Designing an antibody Fv against a zinc finger protein

Our target is a zinc finger protein, or possibly one domain of it: MSEIVVYELDRPGAARSPAASSAGPASGAERRVRKVHAAPAAPGSRTTTGPRTLCGKDTFAMETAGWKPSEHPGAPWYPEEHASVVCPDCDAVMET

The starting Fv, with its heavy (H:) and light (L:) chains each numbered sequentially, is: VH: EVQLQQSGAELVKPGASVKLSCKASGYTFTDYLMHWVKQRPGQGLEWIGLIWTGWGEAYYNEKFKTRATLTVDKSSSTAYMQLSSLTSEDSAVYYCARTEVGQIYSYMDVWGTGTTVTVSS VL: QIVLTQSPALMAASPGEKVTITCSVSSSVDTSFFHWYQQKSETSPKPWIYGTSNLASGVPIRFSGSGSGTSYSLTISSLEAEDAATYYCQQIESPRSTFGGGTKLEIK

The two are predicted to dock like this:
């Protein structure tokens, strides 16, 4: 069974100031990633998450990332840009 | 193209059960959750529950939890809803509708044509 | 459970008028999981506005949606006869979903 990265997102926020638009995607339509989890992929699927993360949280309101650990050998199981918000319980499971 | 084809009208007696079907075509069945929605004549929409089609795990509106059962047959891409202990209050059109897994805008983008259930003595 | 209260339940307006339909939510919901559906007589509902403000495919640009927290609205800038329908708001932030009671819009 392969894993897939899923994102727990912040609520859509008000960071639409002109100053924020020059700093990155915060002024666009994108929502910030609050926490990065791993979840099992659906049986027979490479893109569809199961109902719960490896740490046991509901994935219903989580966004499936376009990032599978198995497709990035030699890298962490998560995208490096989100390292500061990696779920420690998911990280413990993925490192075993 | 993408279709949710629902079973035909049902005429049933109070106290009986009914099992409705919703056959999906034109997409990967397990990429979407399947929802069921009730609408009584001249009334609004009432959410019954959803099922994770890849795992068979269901979540219910508390009002229906004791009488509704959601299941799937992945081999035929078909979702089912069984409703037991029927009363006249269950006379309604029942819709299936899908939402995409892993999308933040989880809206019901495709609806079935509806199945009319009539409960009469 | 989250309750959605739509207002008004029934309204009539003339072609060309601006129409606003509101939906009050009993507790704050995420705008990405708040949607509107249009239903005409004897047909299945259609997605209309998703994520509070995004128009579904084929929806005329005279429609718009807005809101946050507990207060949401659907606005038609200039009513056309084909807009006569019932409009439902929906939240679906948790495994459970709820709909508003509907607003039936008629043409005078």
């Amino acid at each position: 069974m392969s894993e897939i990265v899923v994102y727990e997102l912040d609520r859509p926020g008000a960071a639409r100031s002109p100053a924020a638009s020059s700093a990155g995607p915060a002024s666009g339509a994108e929502r910030r990633v609050r926490k990065v989890h791993a979840a099992p992929a659906a049986p027979g699927s490479r893109t569809t998450t199961g109902p719960r993360t490896l740490c046991g949280k509901d994935t219903f309101a989580m966004e499936t990332a376009g990032w599978k650990p198995s497709e990035h050998p030699g890298a962490p199981w998560y995208p490096e840009e989100h390292a500061s918000v990696v779920c420690p319980d998911c990280d413990a499971v993925m490192e075993t | 193209e993408v279709q949710l084809q629902q079973s035909g009208a049902e005429l049933v007696k109070p106290g009986a059960s009914v099992k409705l079907s919703c056959k999906a075509s034109g997409y990967t069945f397990t990429d979407y959750l399947m929802h069921w929605v009730k609408q009584r004549p001249g009334q609004g929409l009432e959410w019954i529950g959803l099922i994770w089609t890849g795992w068979g795990e269901a979540y219910y509106n508390e009002k229906f939890k004791t009488r509704a059962t959601l299941t799937v047959d992945k081999s035929s891409s078909t979702a089912y809803m069984q409703l037991s202990s029927l009363t006249s209050e269950d006379s309604a059109v029942y819709y299936c509708a899908r939402t995409e897994v892993g999308q933040i805008y989880s809206y019901m983008d495709v609806w079935g044509t509806g199945t009319t259930v009539t409960v009469s003595s | 459970q989250i309750v959605l209260t739509q207002s008004p339940a029934l309204m009539a307006a003339s072609p060309g008028e601006k129409v606003t339909i509101t939906c009050s939510v009993s507790s704050s919901v995420d705008t990405s999981f708040f949607h509107w559906y249009q239903q005409k007589s004897e047909t299945s509902p259609k997605p209309w506005i998703y994520g509070t403000s995004n128009l579904a495919s084929g929806v005329p640009i005279r429609f718009s949606g807005s809101g946050s927290g507990t207060s949401y609205s659907l606005t038609i800038s200039s009513l056309e006869a084909e807009d006569a329908a019932t409009y439902y708001c929906q939240q679906i932030e948790s495994p459970r979903s709820t709909f508003g009671g509907g607003t039936k819009l008629e043409i005078k």

Every structure here is a computer model, and every binding outcome is predicted from those models rather than measured.

We begin with serine in place of L:Pro95, and predicted binding is essentially unchanged. The proline in this third light-chain loop only grazes the target's Asp58 and Phe60, whereas serine hydrogen-bonds to Asp58. (Residues without a prefix are always the target's.) Elsewhere H:Ile104 loses touch with Glu63, which may offset the new bond. The starting design remains our incumbent, the best so far.

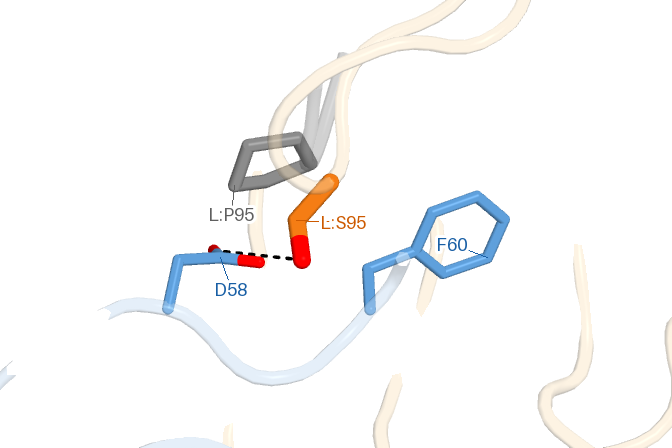
Serine in place of L:Pro95 near Asp58 and Phe60, with the old side chain gray, the new one orange and the target blue. Each close-up shows one of several predicted models, with close polar atoms joined by dashes; the description keeps to bonds found in a majority of the models.

The next candidate has proline in place of H:Thr53, phenylalanine in place of H:Trp55 and valine in place of L:Glu93. It brings a large predicted loss. Phenylalanine keeps the tryptophan's contacts with Ala42, Pro43, Gly50 and Pro51, but valine cannot keep the salt bridge to Arg11. Position 53 has no lasting contact either way, though proline could strain the second heavy-chain loop. We cannot separate these effects.

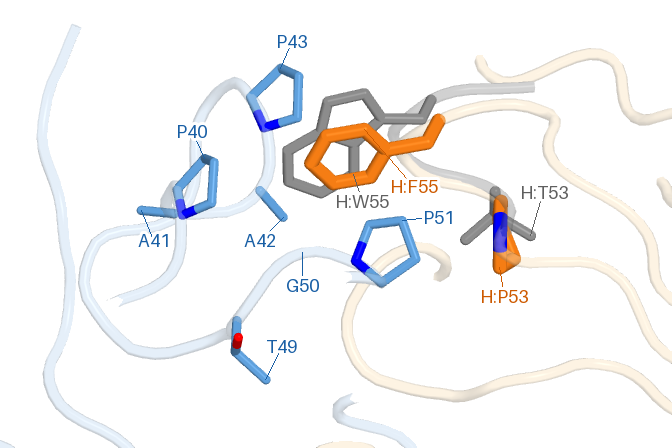
Phenylalanine in place of H:Trp55 and proline in place of H:Thr53, with Pro40 to Pro43 and Thr49 to Pro51.

Now take arginine in place of H:Trp55, serine in place of H:Gly102 and tyrosine in place of L:Asp30. The predicted loss is large, and the model cannot place the binder reliably. We know only what is put at risk: a ring against a nonpolar patch, a backbone hydrogen bond to Thr64 and a salt bridge to Arg31.

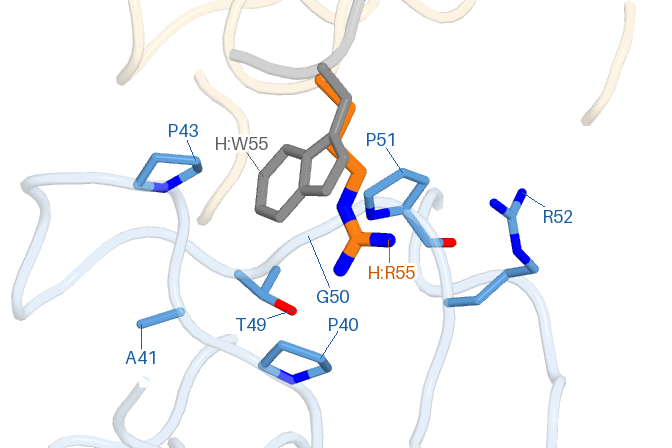
Arginine in place of H:Trp55, overlaid on the earlier design's pose, near Pro43, Gly50, Pro51 and Arg52.

With glycine in place of H:Asp31, arginine in place of L:Thr31 and glutamate in place of L:Pro95, we again get a large predicted loss. Glycine gives up the hydrogen bond to Thr48, the arginine finds no partner, and the glutamate merely brushes Arg52. The binder also moves, separating H:Trp52 from Phe60 and L:Asp30 from Arg31, so the damage seems spread across the interface.

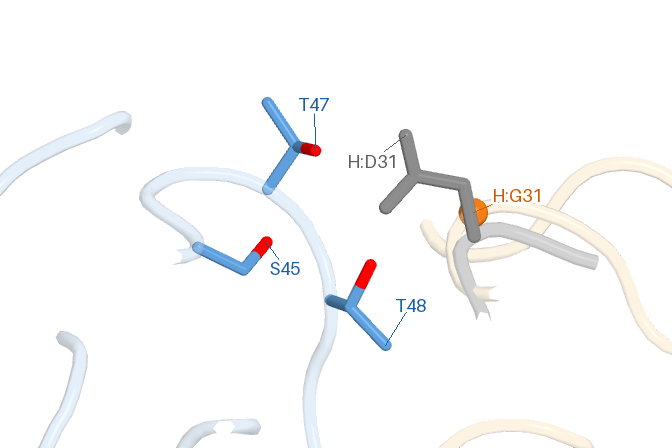
Glycine in place of H:Asp31, beside Ser45, Thr47 and Thr48.

Valine in place of L:Ser94 leaves the prediction level. Serine hardly reaches Phe60, while the nonpolar valine rests against both Phe60 and Ala61. The extra contact is not enough to displace the incumbent.

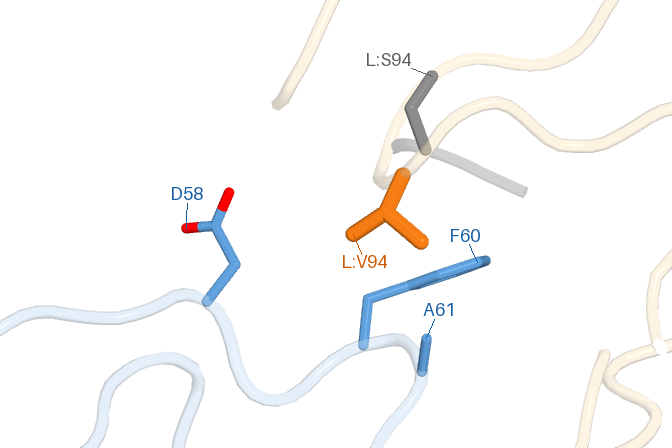
Valine in place of L:Ser94, near Asp58, Phe60 and Ala61.

Our next candidate combines phenylalanine in place of H:Trp55, serine in place of H:Gly102 and phenylalanine in place of H:Ile104. A large predicted loss follows, with no trustworthy arrangement of the complex. The original isoleucine lies against Leu9 and Glu63, where a ring might fit poorly. Serine at 102 also appears in both candidates that cannot be placed so far, which is suggestive but not proof.

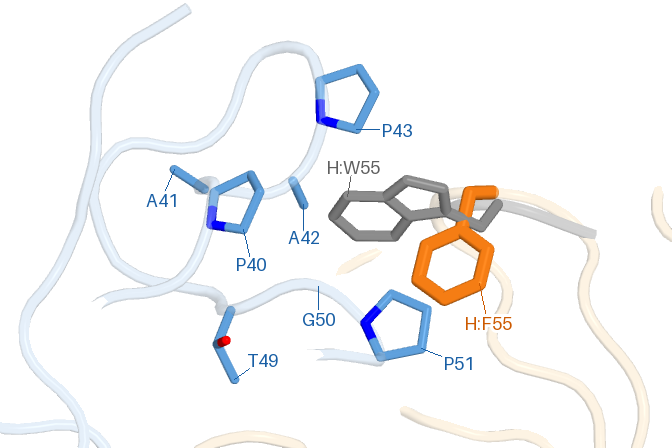
Phenylalanine in place of H:Trp55, overlaid on the earlier design's pose, near Ala42, Pro43, Gly50 and Pro51.

Consider phenylalanine in place of H:Trp55, arginine in place of H:Glu100 and proline in place of H:Val101. This is a predicted gain, and all three changes enter the incumbent. Phenylalanine covers the old patch and adds Ala41. In the third heavy-chain loop, arginine hydrogen-bonds to Thr47 and Thr48 where glutamate had no partner, and proline keeps valine's contact with Thr48 while adding Phe60.

Just beyond them, H:Gly102 and H:Gln103 form new backbone-to-backbone hydrogen bonds with Phe60 and Met62. Proline may be holding the loop in a shape suited to this pairing, although no single change can take the credit. The gain comes despite H:Ile104 slipping away from Leu9 and Glu63.

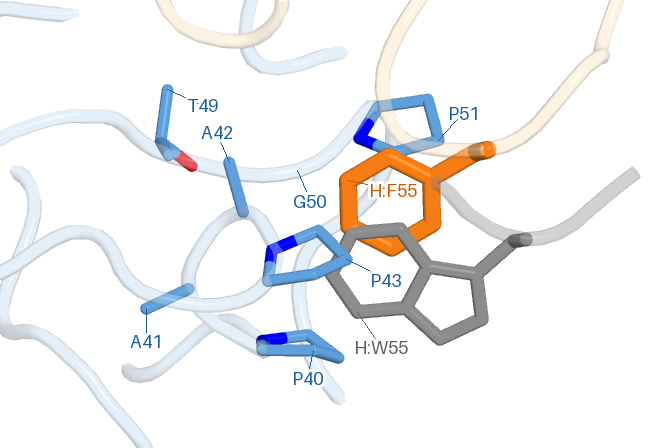
Phenylalanine in place of H:Trp55, with Pro40 to Pro43 and Thr49 to Pro51.

Tryptophan in place of H:Glu57 produces a large predicted loss. Glutamate touches Pro51 and forms a salt bridge with Arg52. Tryptophan touches both residues but carries no charge. Since this change comes alone, we can reasonably infer that the charge pairing matters, though the added bulk may hurt too.

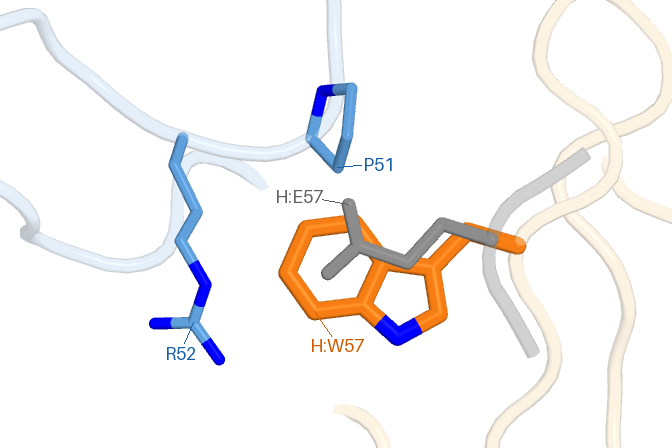
Tryptophan in place of H:Glu57, beside Pro51 and Arg52.

What about tyrosine in place of L:Glu93? Predicted binding holds steady, and the incumbent stays. The salt bridge to Arg11 disappears and tyrosine makes no replacement contact. Evidently salt bridges are unequal, and this one seems dispensable.

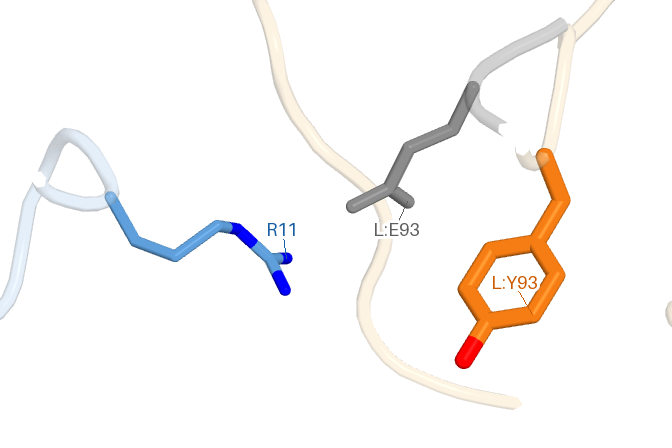
Tyrosine in place of L:Glu93, near Arg11.

Next come lysine in place of H:Phe55, tryptophan in place of H:Glu57 and tryptophan in place of L:Glu93. The result is a large predicted loss, with the binder's position uncertain. Removing the glutamate that pairs with Arg52 is already costly alone, and trading a ring for a charge beside alanines and prolines may add to the cost.

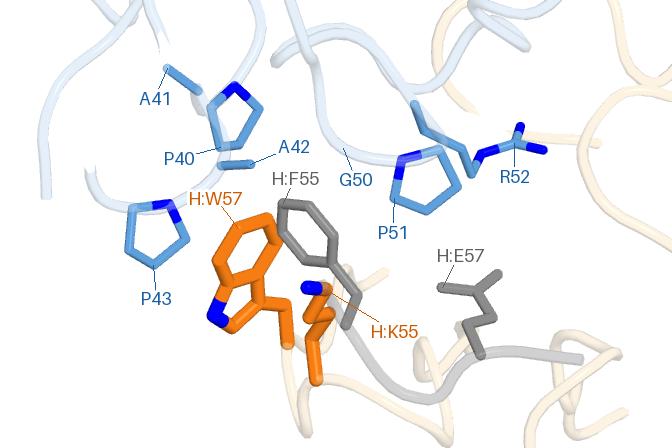
Lysine in place of H:Phe55 and tryptophan in place of H:Glu57, with Pro40 to Pro43 and Gly50 to Arg52.

A candidate with tyrosine in place of H:Thr30, lysine in place of H:Tyr105 and methionine in place of L:Ile92 shows neither predicted gain nor loss. Tyrosine firms up a faint contact with Pro43, lysine drops contacts that were marginal anyway, and methionine lets go of Phe60. Meanwhile H:Arg100 exchanges its threonine partners for a salt bridge to Glu63. These trades appear to cancel, so we keep the incumbent.

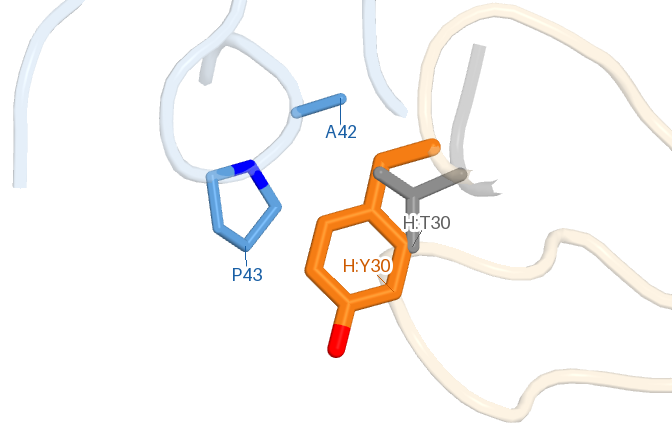
Tyrosine in place of H:Thr30, near Ala42 and Pro43.

Methionine in place of L:Asn54 gives a predicted loss. The asparagine in this second light-chain loop only skims Pro25, and methionine makes no lasting contact. H:Pro101 also parts from Phe60, but the local contacts do not really explain the result.

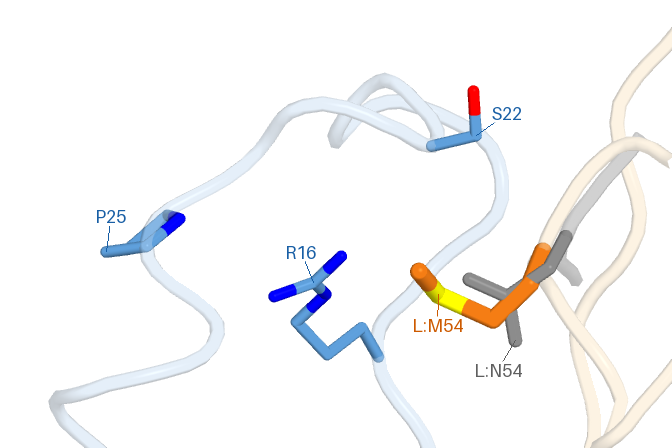
Methionine in place of L:Asn54, with Arg16, Ser22 and Pro25.

Now we have alanine in place of H:Gly102, threonine in place of H:Ser106 and threonine in place of L:Ile92. Together they make a predicted loss. Alanine touches Glu63 and keeps a backbone bond to Thr64, but the one to Phe60 goes, as does the bond from H:Gln103 to Met62. Both threonines lose their predecessors' contact with Phe60, and H:Pro101 loses it too. A looser hold around that ring is a plausible cause.

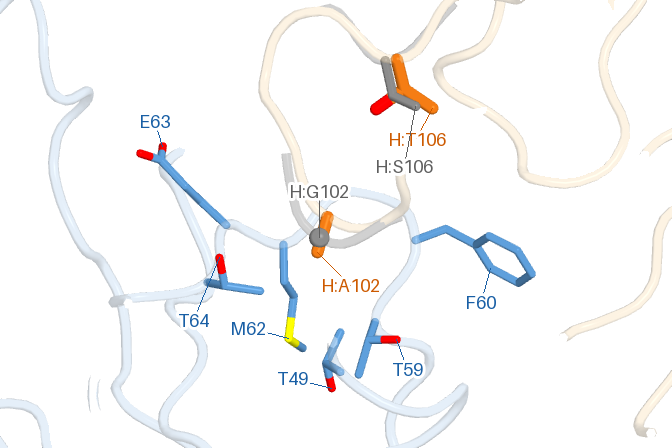
Alanine in place of H:Gly102 and threonine in place of H:Ser106, near Phe60, Met62, Glu63 and Thr64.

For histidine in place of H:Thr99, tryptophan in place of L:Asp30 and lysine in place of L:Pro95, the prediction comes out about even. Histidine reaches Phe60 more fully than threonine does. Tryptophan leans on Arg11, giving up Pro12 and the Arg31 salt bridge, and lysine has less contact with Asp58 than proline has. The binder settles differently, with H:Leu33 and H:Trp52 leaving Phe60. We get an alternative fit and retain the incumbent.

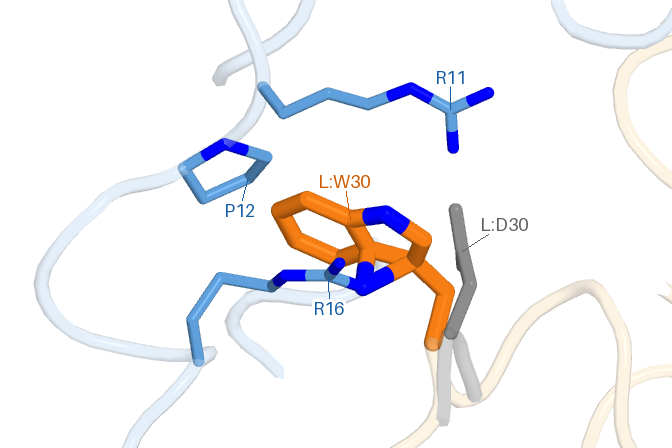
Tryptophan in place of L:Asp30, with the old binder overlaid on the new pose, near Arg11, Pro12 and Arg16.

We return to serine in place of L:Pro95, and this time it yields a predicted gain and joins the incumbent. Where proline simply rests against Asp58, serine hydrogen-bonds to it through both side chain and backbone. H:Trp52 also picks up Thr49, while H:Pro101 releases Thr48. The same change is neutral in the starting design, so its value seems to depend on the heavy-chain changes made since.

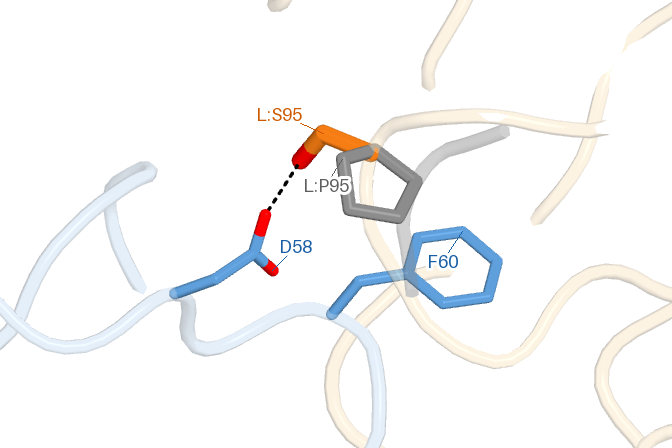
Serine in place of L:Pro95, beside Asp58 and Phe60.

Leucine in place of H:Ile104 makes no appreciable predicted difference. Isoleucine by now only brushes Leu9 and Arg31, and leucine, branching farther from the backbone, sits against both. Closer contact alone does not unseat the incumbent.

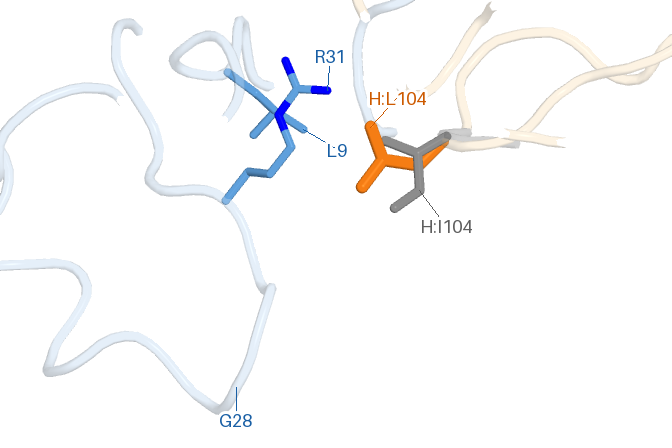
Leucine in place of H:Ile104, with Leu9, Gly28 and Arg31.

Then take proline in place of H:Ala58, isoleucine in place of H:Gly102 and leucine in place of H:Ile104. We get a predicted gain and adopt all three. Isoleucine keeps the backbone pairing with Phe60 and Thr64, and its side chain nestles among Val6, Thr48, Thr49, Thr59, Met62, Glu63 and Thr64. Leucine again meets Leu9 and Arg31, while position 58 has no lasting target contact before or after. Elsewhere H:Phe55 leaves Pro43 and Pro51, which H:Thr30 and H:Tyr59 respectively engage.

Because leucine alone is neutral, isoleucine is the likeliest contributor, though proline could help indirectly. It may fill a space that serine and alanine are too small to use, but each of those comes with other changes as well.

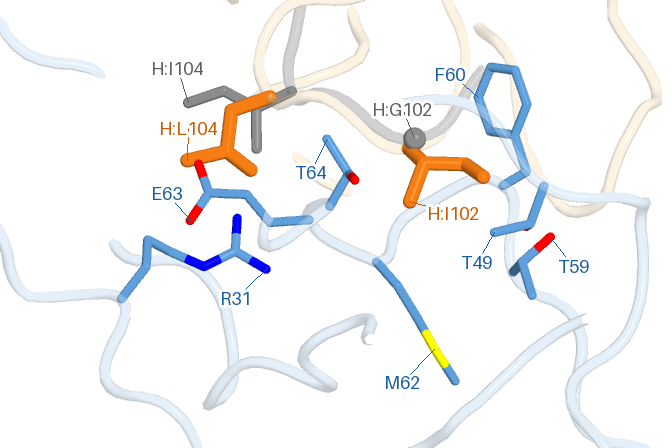
Isoleucine in place of H:Gly102 and leucine in place of H:Ile104, near Arg31, Thr49, Thr59, Phe60 and Met62 to Thr64.

That candidate is the best overall, a large predicted gain over the start with a confidently modelled interface. It carries H:Phe55, H:Pro58, H:Arg100, H:Pro101, H:Ile102, H:Leu104 and L:Ser95.

Its sequence is: VH: EVQLQQSGAELVKPGASVKLSCKASGYTFTDYLMHWVKQRPGQGLEWIGLIWTGFGEPYYNEKFKTRATLTVDKSSSTAYMQLSSLTSEDSAVYYCARTRPIQLYSYMDVWGTGTTVTVSS VL: QIVLTQSPALMAASPGEKVTITCSVSSSVDTSFFHWYQQKSETSPKPWIYGTSNLASGVPIRFSGSGSGTSYSLTISSLEAEDAATYYCQQIESSRSTFGGGTKLEIK

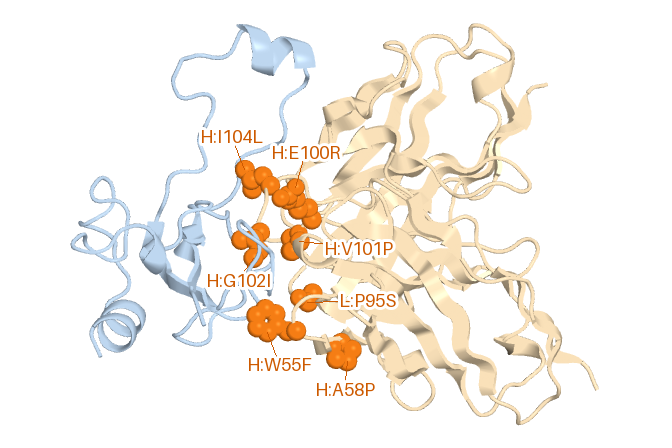
The whole final complex, with the target pale blue, the binder pale orange and side chains that differ from the start as orange spheres.

So what does this target want? The predictions favor surrounding Phe60 with nonpolar side chains, here H:Leu33, H:Trp52, H:Pro101, L:Phe33 and L:Ile92. They favor a third heavy-chain loop whose backbone pairs with Phe60, Met62 and Thr64, with arginine at H:100 reaching Thr47 and a branched hydrophobic residue at H:102. They also favor an aromatic ring at H:55 against the alanine- and proline-rich stretch, and above all an acid at H:57 facing Arg52. Serine at L:95 helps in the right setting, although its bonds to Asp58 are not evident in the final model.

The clearest thing to avoid is a bulky neutral replacement for H:Glu57. With less certainty, since these come in combinations, the predictions disfavor positive charge at H:55, serine or alanine at H:102, and glycine at H:31. Methionine at L:54 is also unfavorable. The Arg11 salt bridge looks optional, and extra nonpolar contact at L:94 or H:104 offers little predicted benefit on its own.